Editing a nanobody against a DUF1232 protein

The target was a DUF1232 domain-containing protein from Cryobacterium arcticum, or possibly one domain of it: MDVFQKLIPGFWECLRAELVVPDQAEIDRLRASVPTYVESLGSNRESAMRLGEDLGLLHSGWESRAEEAQRIVRAVTVYFLDTEDNVPDYYLSGLKDDDHVIAAAFTALGLARAESA

The starting binder was a nanobody: QVQLQESGGGLVQAGGSLTLSCAVSGLVSSIMILGWFRQAPGKEREFVAAIRRVKGYTYYTDSVKGRFTISRDNAKNTVFLQMNSLKPEDTAVYYCAAQELTPDGRYDVRYGYDYWGQGTQVTVSS

In silico complex, binder last:
Amino acid sequence: MDVFQKLIPGFWECLRAELVVPDQAEIDRLRASVPTYVESLGSNRESAMRLGEDLGLLHSGWESRAEEAQRIVRAVTVYFLDTEDNVPDYYLSGLKDDDHVIAAAFTALGLARAESA
Amino acid sequence: QVQLQESGGGLVQAGGSLTLSCAVSGLVSSIMILGWFRQAPGKEREFVAAIRRVKGYTYYTDSVKGRFTISRDNAKNTVFLQMNSLKPEDTAVYYCAAQELTPDGRYDVRYGYDYWGQGTQVTVSS
């Protein structure tokens, strides 16, 4: 947890309350919502697709992850999904923040992100 | 299961201020949007303000912009509505409401609320 917090000091206030272990129904819903949300994005979909794939990697092996890792994965997934989604077009500045937060999760979990597209 | 409980309503003179609170309990982590609505006697319930729970973006109906402020304290699972410069037309029952994560991650801050509080009365006398 200390590593994750130190990587995201500007986002800690948004994320600190989201670091909870979800029940199975919640995490299944969050995981399923990621690709659906990415499909709803038009011109920004390519950038969001990468982040969606990264989240997919973070969710893989969910049942074997320690509780601290589960808290981090849950928090960054909720952060990604908390966007301005009643606008049919896209906002790239929010995706830079999402990228930062997701990258911090990979570092804190000791995982490598997929190769650049 | 999410439960919402409003408090802080009351009687206040025009030009006065009130702060409403909404305690959110149950499966709070599933909530993406928190909002305030109001219903005056004989009128339909109307949107007042909303906040995105995680990122904190705020939205207001035009008649309250500059007078009302929505905020939240996620550590205490509480959402607030600070109401300043109150007018008699602000008299209503105020409801706290919440939206869960949708299957496709899409939201409208004005519609689609899944959970509602019982309401708290705000009366603004002239």

The site combined helical target residues, including E18, R29, S33, Y79 and L81, with an acidic loop running from D82 to D85. The binder met it with all three of its binding loops, CDR1, CDR2 and CDR3. Numbering is sequential along each chain, with no antibody scheme applied.

All structures and binding effects here were computed, not measured, and may be mistaken. A script chose edits to the binder, and each candidate was built on and compared with the incumbent, the best design so far.

The first candidate combined R53D and V54F in CDR2 with L101F in CDR3. R53 had formed a salt bridge with target E18, V54 had packed against target E18, Y79 and D82, and L101 against target S33 and L81. The result was a predicted loss. No reliable pose emerged. An acid facing E18 and bulky rings at close contacts were all plausible causes, but could not be separated.

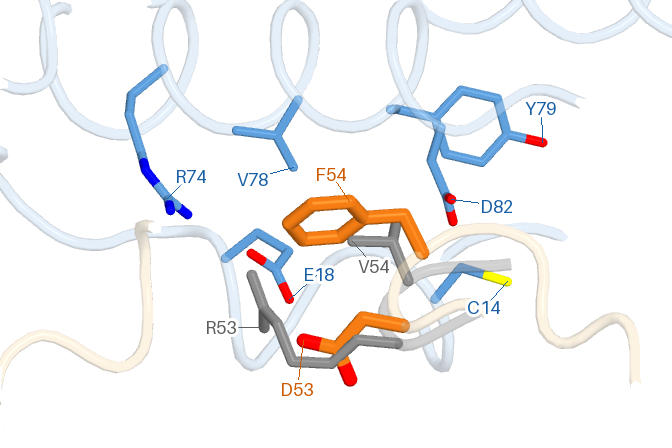
V54F and R53D laid onto the earlier pose near target E18, Y79 and D82, with old side chains gray, new ones orange and target residues blue. The close-ups each come from a single predicted structure, whose polar contacts are dashed; only those that persist from model to model count as bonds in the text.

Next came P103G and R106L in CDR3, where P103 had grazed target S33 and T36, and R106 had rested on target S40. The pair was predicted to destabilize the complex. The binder's placement became uncertain. Glycine may have loosened the loop, or leucine may have suited the polar surface poorly.

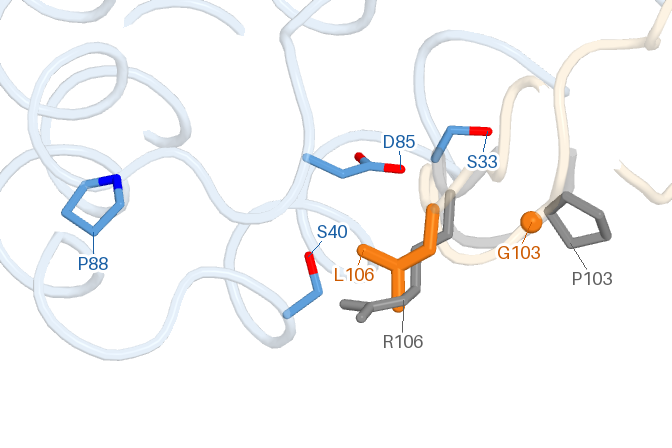
R106L and P103G, with target S33, S40, D85 and P88.

S30R in CDR1 was paired with Y57F in CDR2. S30 had only brushed target E26 and R29, and Y57 had brushed target E84. This candidate brought a predicted gain and became the incumbent. F57 now packed against E84, while R30 sat near the like charge of target R29. The closer packing may have helped, though neither edit was tested alone.

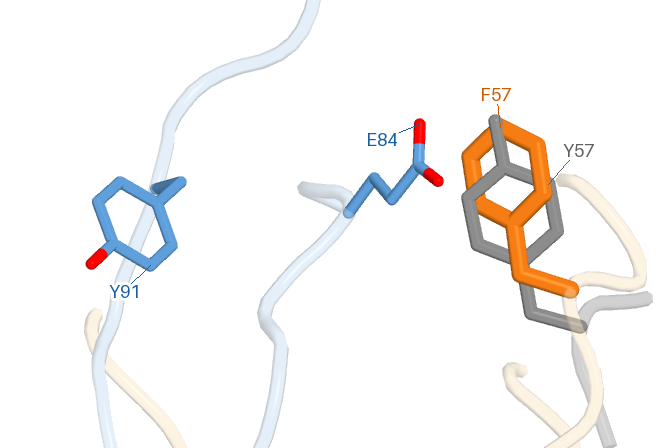
Y57F, with target E84 and Y91.

Another candidate joined G56E in CDR2 to L101I. G56 had made no lasting target contact, and L101 had packed on target L81. A large predicted loss followed, with no dependable pose. Glutamate may have strained the loop or been repelled by the acidic target, and isoleucine's branching near the backbone may have fitted badly.

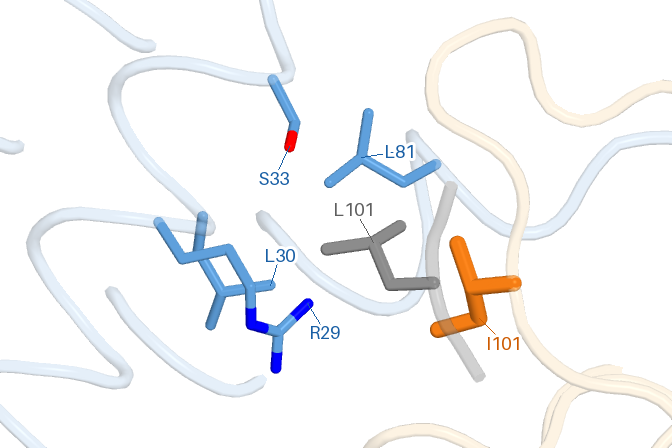
L101I, with target R29, L30, S33 and L81.

V109H changed a CDR3 residue that had lacked steady contact with the target. It was predicted to stabilize the complex and was kept. H109 hydrogen-bonded to target D85 through both side chain and backbone, and binder F57 gained packing on target T83. Histidine probably offered the acidic loop a polar partner that valine could not.

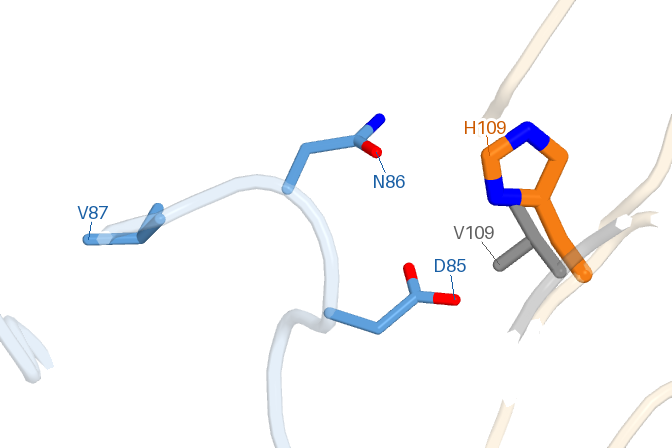
V109H, with target D85, N86 and V87.

Y59F removed a hydroxyl from CDR2, where the tyrosine had packed on target D85 and hydrogen-bonded to its backbone. This gave a predicted loss. The ring still packed, but the hydrogen bond vanished, as did the salt bridge from binder R52 and the backbone bond from binder H109 to D85. In this setting, the hydroxyl apparently supported a small polar network.

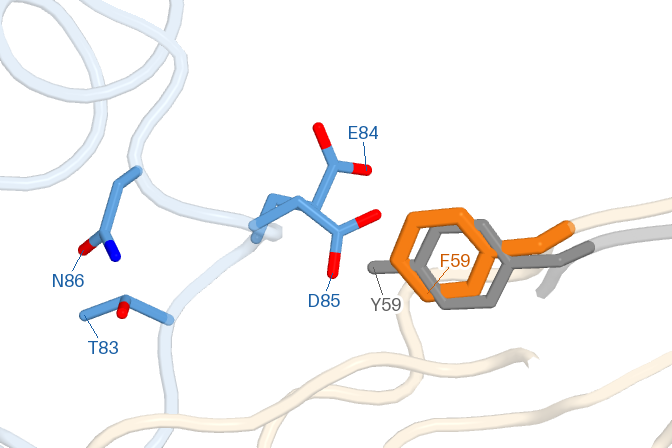
Y59F, with target T83, E84, D85 and N86.

Y59F then returned alongside T102K and Y107G in CDR3. Y59 still had its hold on target D85, while T102 had barely reached target S33 and Y107 had skimmed target L81 and D85. Together they produced a predicted gain, and all three were carried forward. F59 had no steady contact, K102 and G107 touched only lightly, and binder R106 gained a hydrogen bond to target S40. The contacts explained little, but the cost of Y59F was evidently offset or depended on its surroundings.

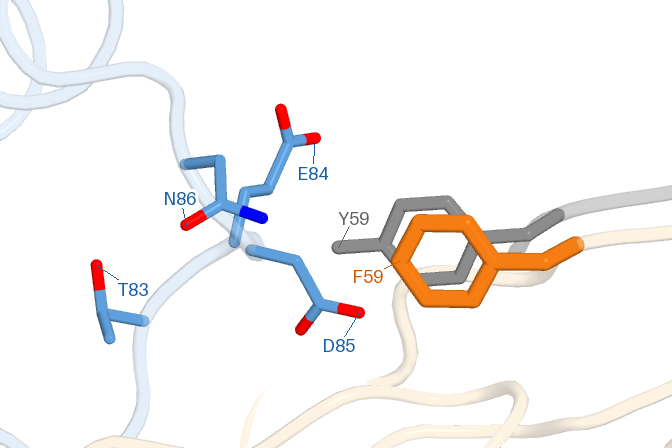
Y59F in the combined candidate, with target T83, E84, D85 and N86.

R52I replaced a CDR2 arginine that had packed on target D82 and T83, formed salt bridges with D82 and D85, and hydrogen-bonded to the T83 backbone. The edit was predicted to destabilize the complex. Isoleucine packed on target D82 and E84 but made none of those polar bonds, which probably left the acidic loop short of partners.

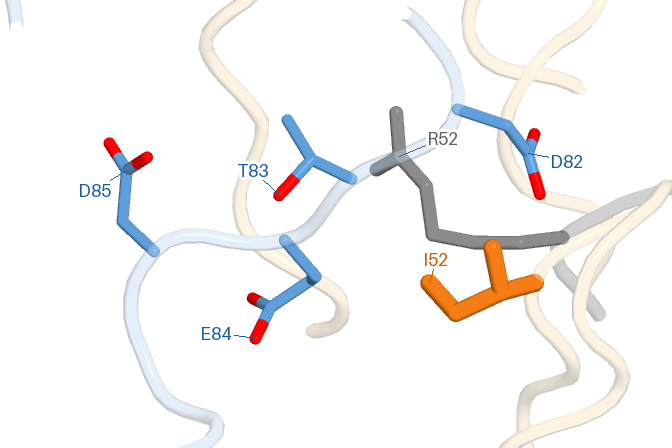
R52I, with target D82, T83, E84 and D85.

In CDR1, S29H replaced a serine that had hydrogen-bonded to target E26 and, through its backbone, to target R74. A predicted gain made this the new incumbent. H29 kept the R74 bond and traded the E26 bond for packing on target V20. The larger ring seemed to reach a hydrophobic surface that serine had left unused.

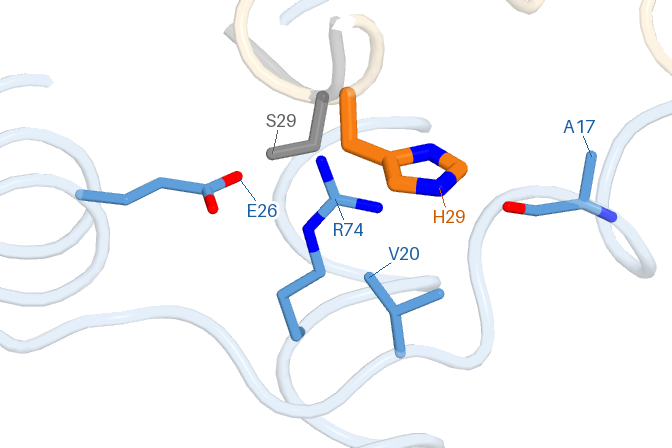
S29H, with target A17, V20, E26 and R74.

R53P came with D104N in CDR3. R53 had paired with target E18 while lying near the positive target R74, and D104 had lightly touched target S33, T36 and Y37. The outcome was a predicted loss. P53 only grazed target D82, N104 remained peripheral, and binder R52 lost its salt bridge to D82. The missing charge pairs offered a likely reason, though D104N could have contributed.

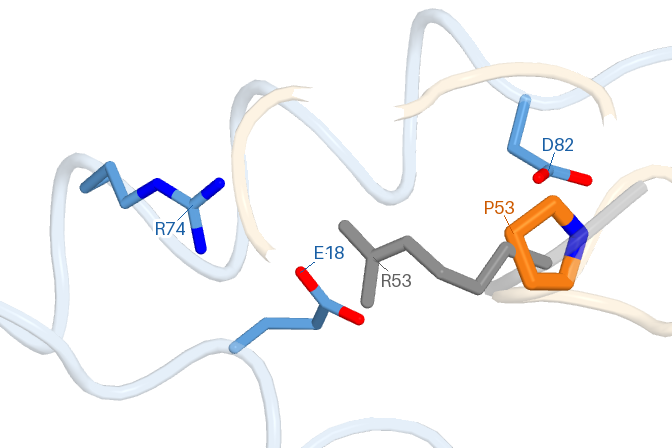
R53P, with target E18, R74 and D82.

K55M in CDR2 was combined with L101T. K55 had packed on target Y79 and D82, hydrogen-bonded to their backbones and to target Y90, and formed a salt bridge with target D98. L101 had packed on target R29, L30 and L81, with a backbone bond to R29. These edits were predicted to destabilize the complex greatly. No trustworthy pose remained. Methionine lacks lysine's charged tip and threonine has less hydrophobic surface than leucine, so either could have been responsible.

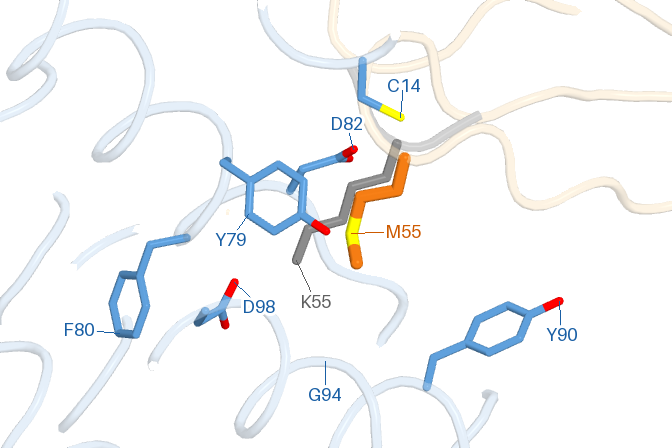
K55M, with target Y79, D82, Y90 and D98.

G105D put an acid in CDR3, where glycine had lain lightly against target S33, Y37 and L81. It led to a predicted loss. D105 found no steady partner, and binder K55, F57 and L101 each gave up a contact, although binder R52 gained a salt bridge to target E84. The added side chain may have shifted the loop and the wider fit.

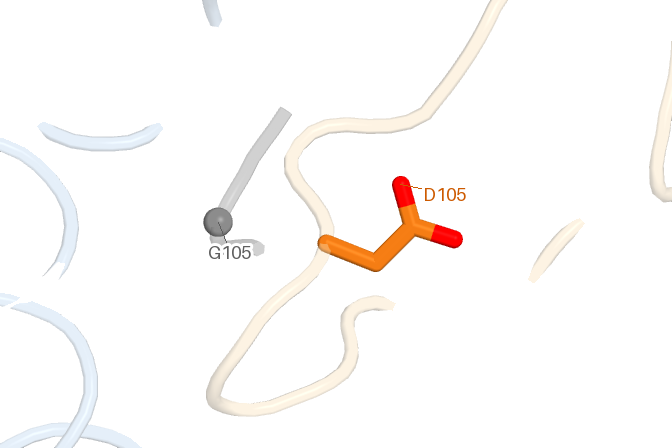
G105D, with the old binder laid onto the new pose and no target residue close enough to draw.

G105D was then tried with R53K, replacing both that lightly touching glycine and the arginine paired with target E18. Predicted binding was essentially unchanged, and the incumbent stayed. K53 kept the salt bridge without the close approach to target R74, while D105 again had no partner. Easing that repulsion may have offset the cost of G105D, but R53K was not tested alone.

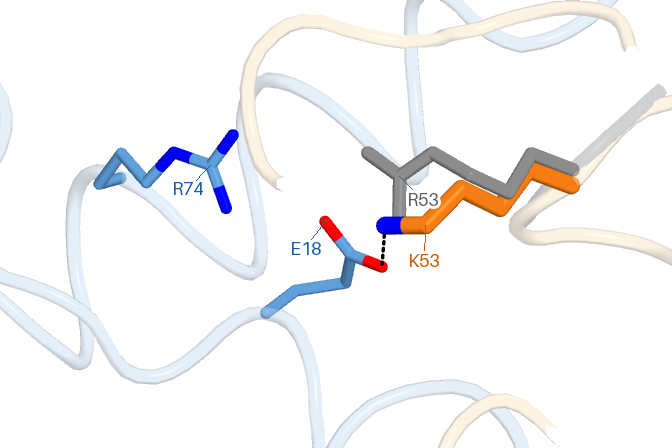
R53K, with target E18 and R74.

R52H revisited the arginine that had packed on target D82 and T83, pairing with the former's charge and bonding to the latter's backbone. There was no clear predicted gain or loss, so arginine remained. H52 hydrogen-bonded to target D82 and E84 and packed along the loop. Set beside R52I, this suggested that polar bonding mattered here more than a full positive charge.

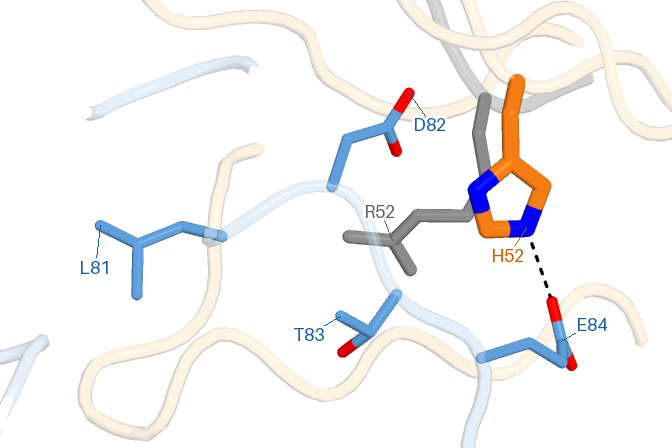
R52H, with target L81, D82, T83 and E84.

L101D changed only the leucine that had packed on target R29, L30 and L81. The prediction was a loss. D101 formed a salt bridge with R29 but no longer packed on either target leucine, and binder M32 also lost its contact with L81. The new charge pair apparently could not repay the lost hydrophobic packing.

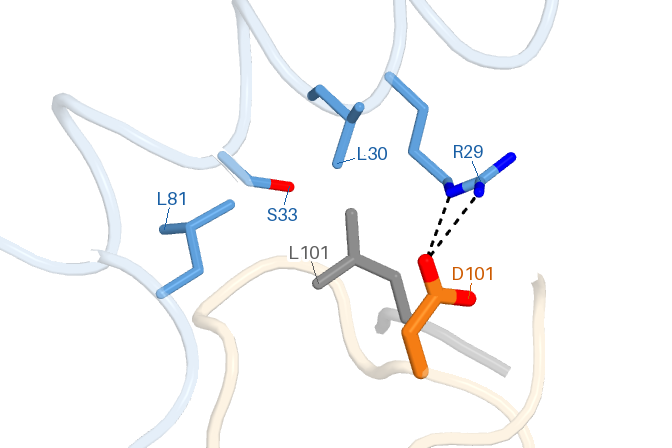
L101D, with target R29, L30, S33 and L81.

F57Y restored the hydroxyl to a ring that had packed on target T83, E84 and Y90. Predicted stability stayed about level, and F57 was retained. Tyrosine made the same contacts, suggesting that the ring did the work and the hydroxyl mattered little in this setting.

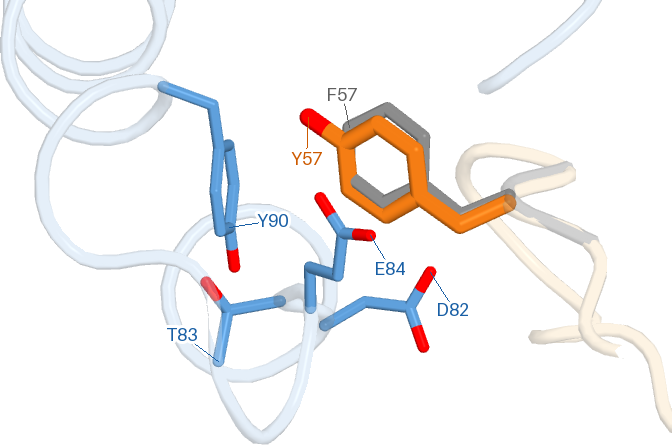
F57Y, with target D82, T83, E84 and Y90.

The best design overall carried S29H, S30R, Y57F, Y59F, T102K, Y107G and V109H: QVQLQESGGGLVQAGGSLTLSCAVSGLVHRIMILGWFRQAPGKEREFVAAIRRVKGFTFYTDSVKGRFTISRDNAKNTVFLQMNSLKPEDTAVYYCAAQELKPDGRGDHRYGYDYWGQGTQVTVSS

It showed a large predicted gain over the start, with moderate confidence in the modelled interface. In that model, binder R30 formed a salt bridge with target D23, and binder F59 packed on target E84.

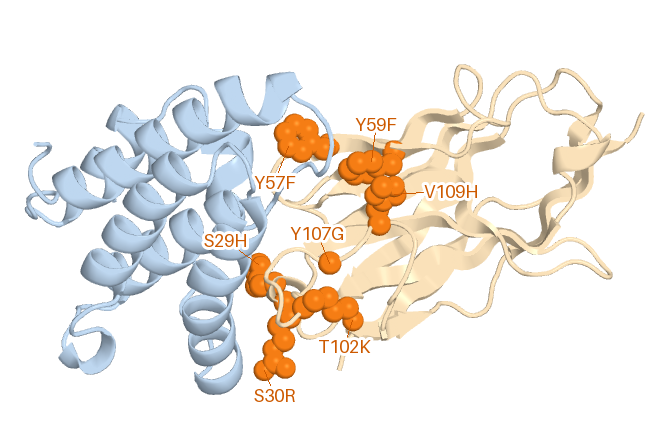
The whole final complex, with the target pale blue, the binder pale orange and side chains that differ from the start as orange spheres.

So what did this target want from a binder? The predictions favored a polar, mostly positive CDR2 against its acidic surface: arginine or histidine at binder position 52 for target D82, a positive side chain at 53 for target E18, and lysine at 55 reaching target D98. The case for 53 and 55 rested on contacts and combined edits. Packing came from binder M32 and V54, either phenylalanine or tyrosine at 57, and leucine at 101 against target L30 and L81. Histidine was favored at binder position 29, beside target V20, and at 109, where it bonded to target D85 when introduced.

The predictions argued against a purely hydrophobic residue at binder position 52, an acid at 101, and, as lone edits, G105D and Y59F. Every candidate that replaced L101 was a predicted loss, although only L101D isolated that position.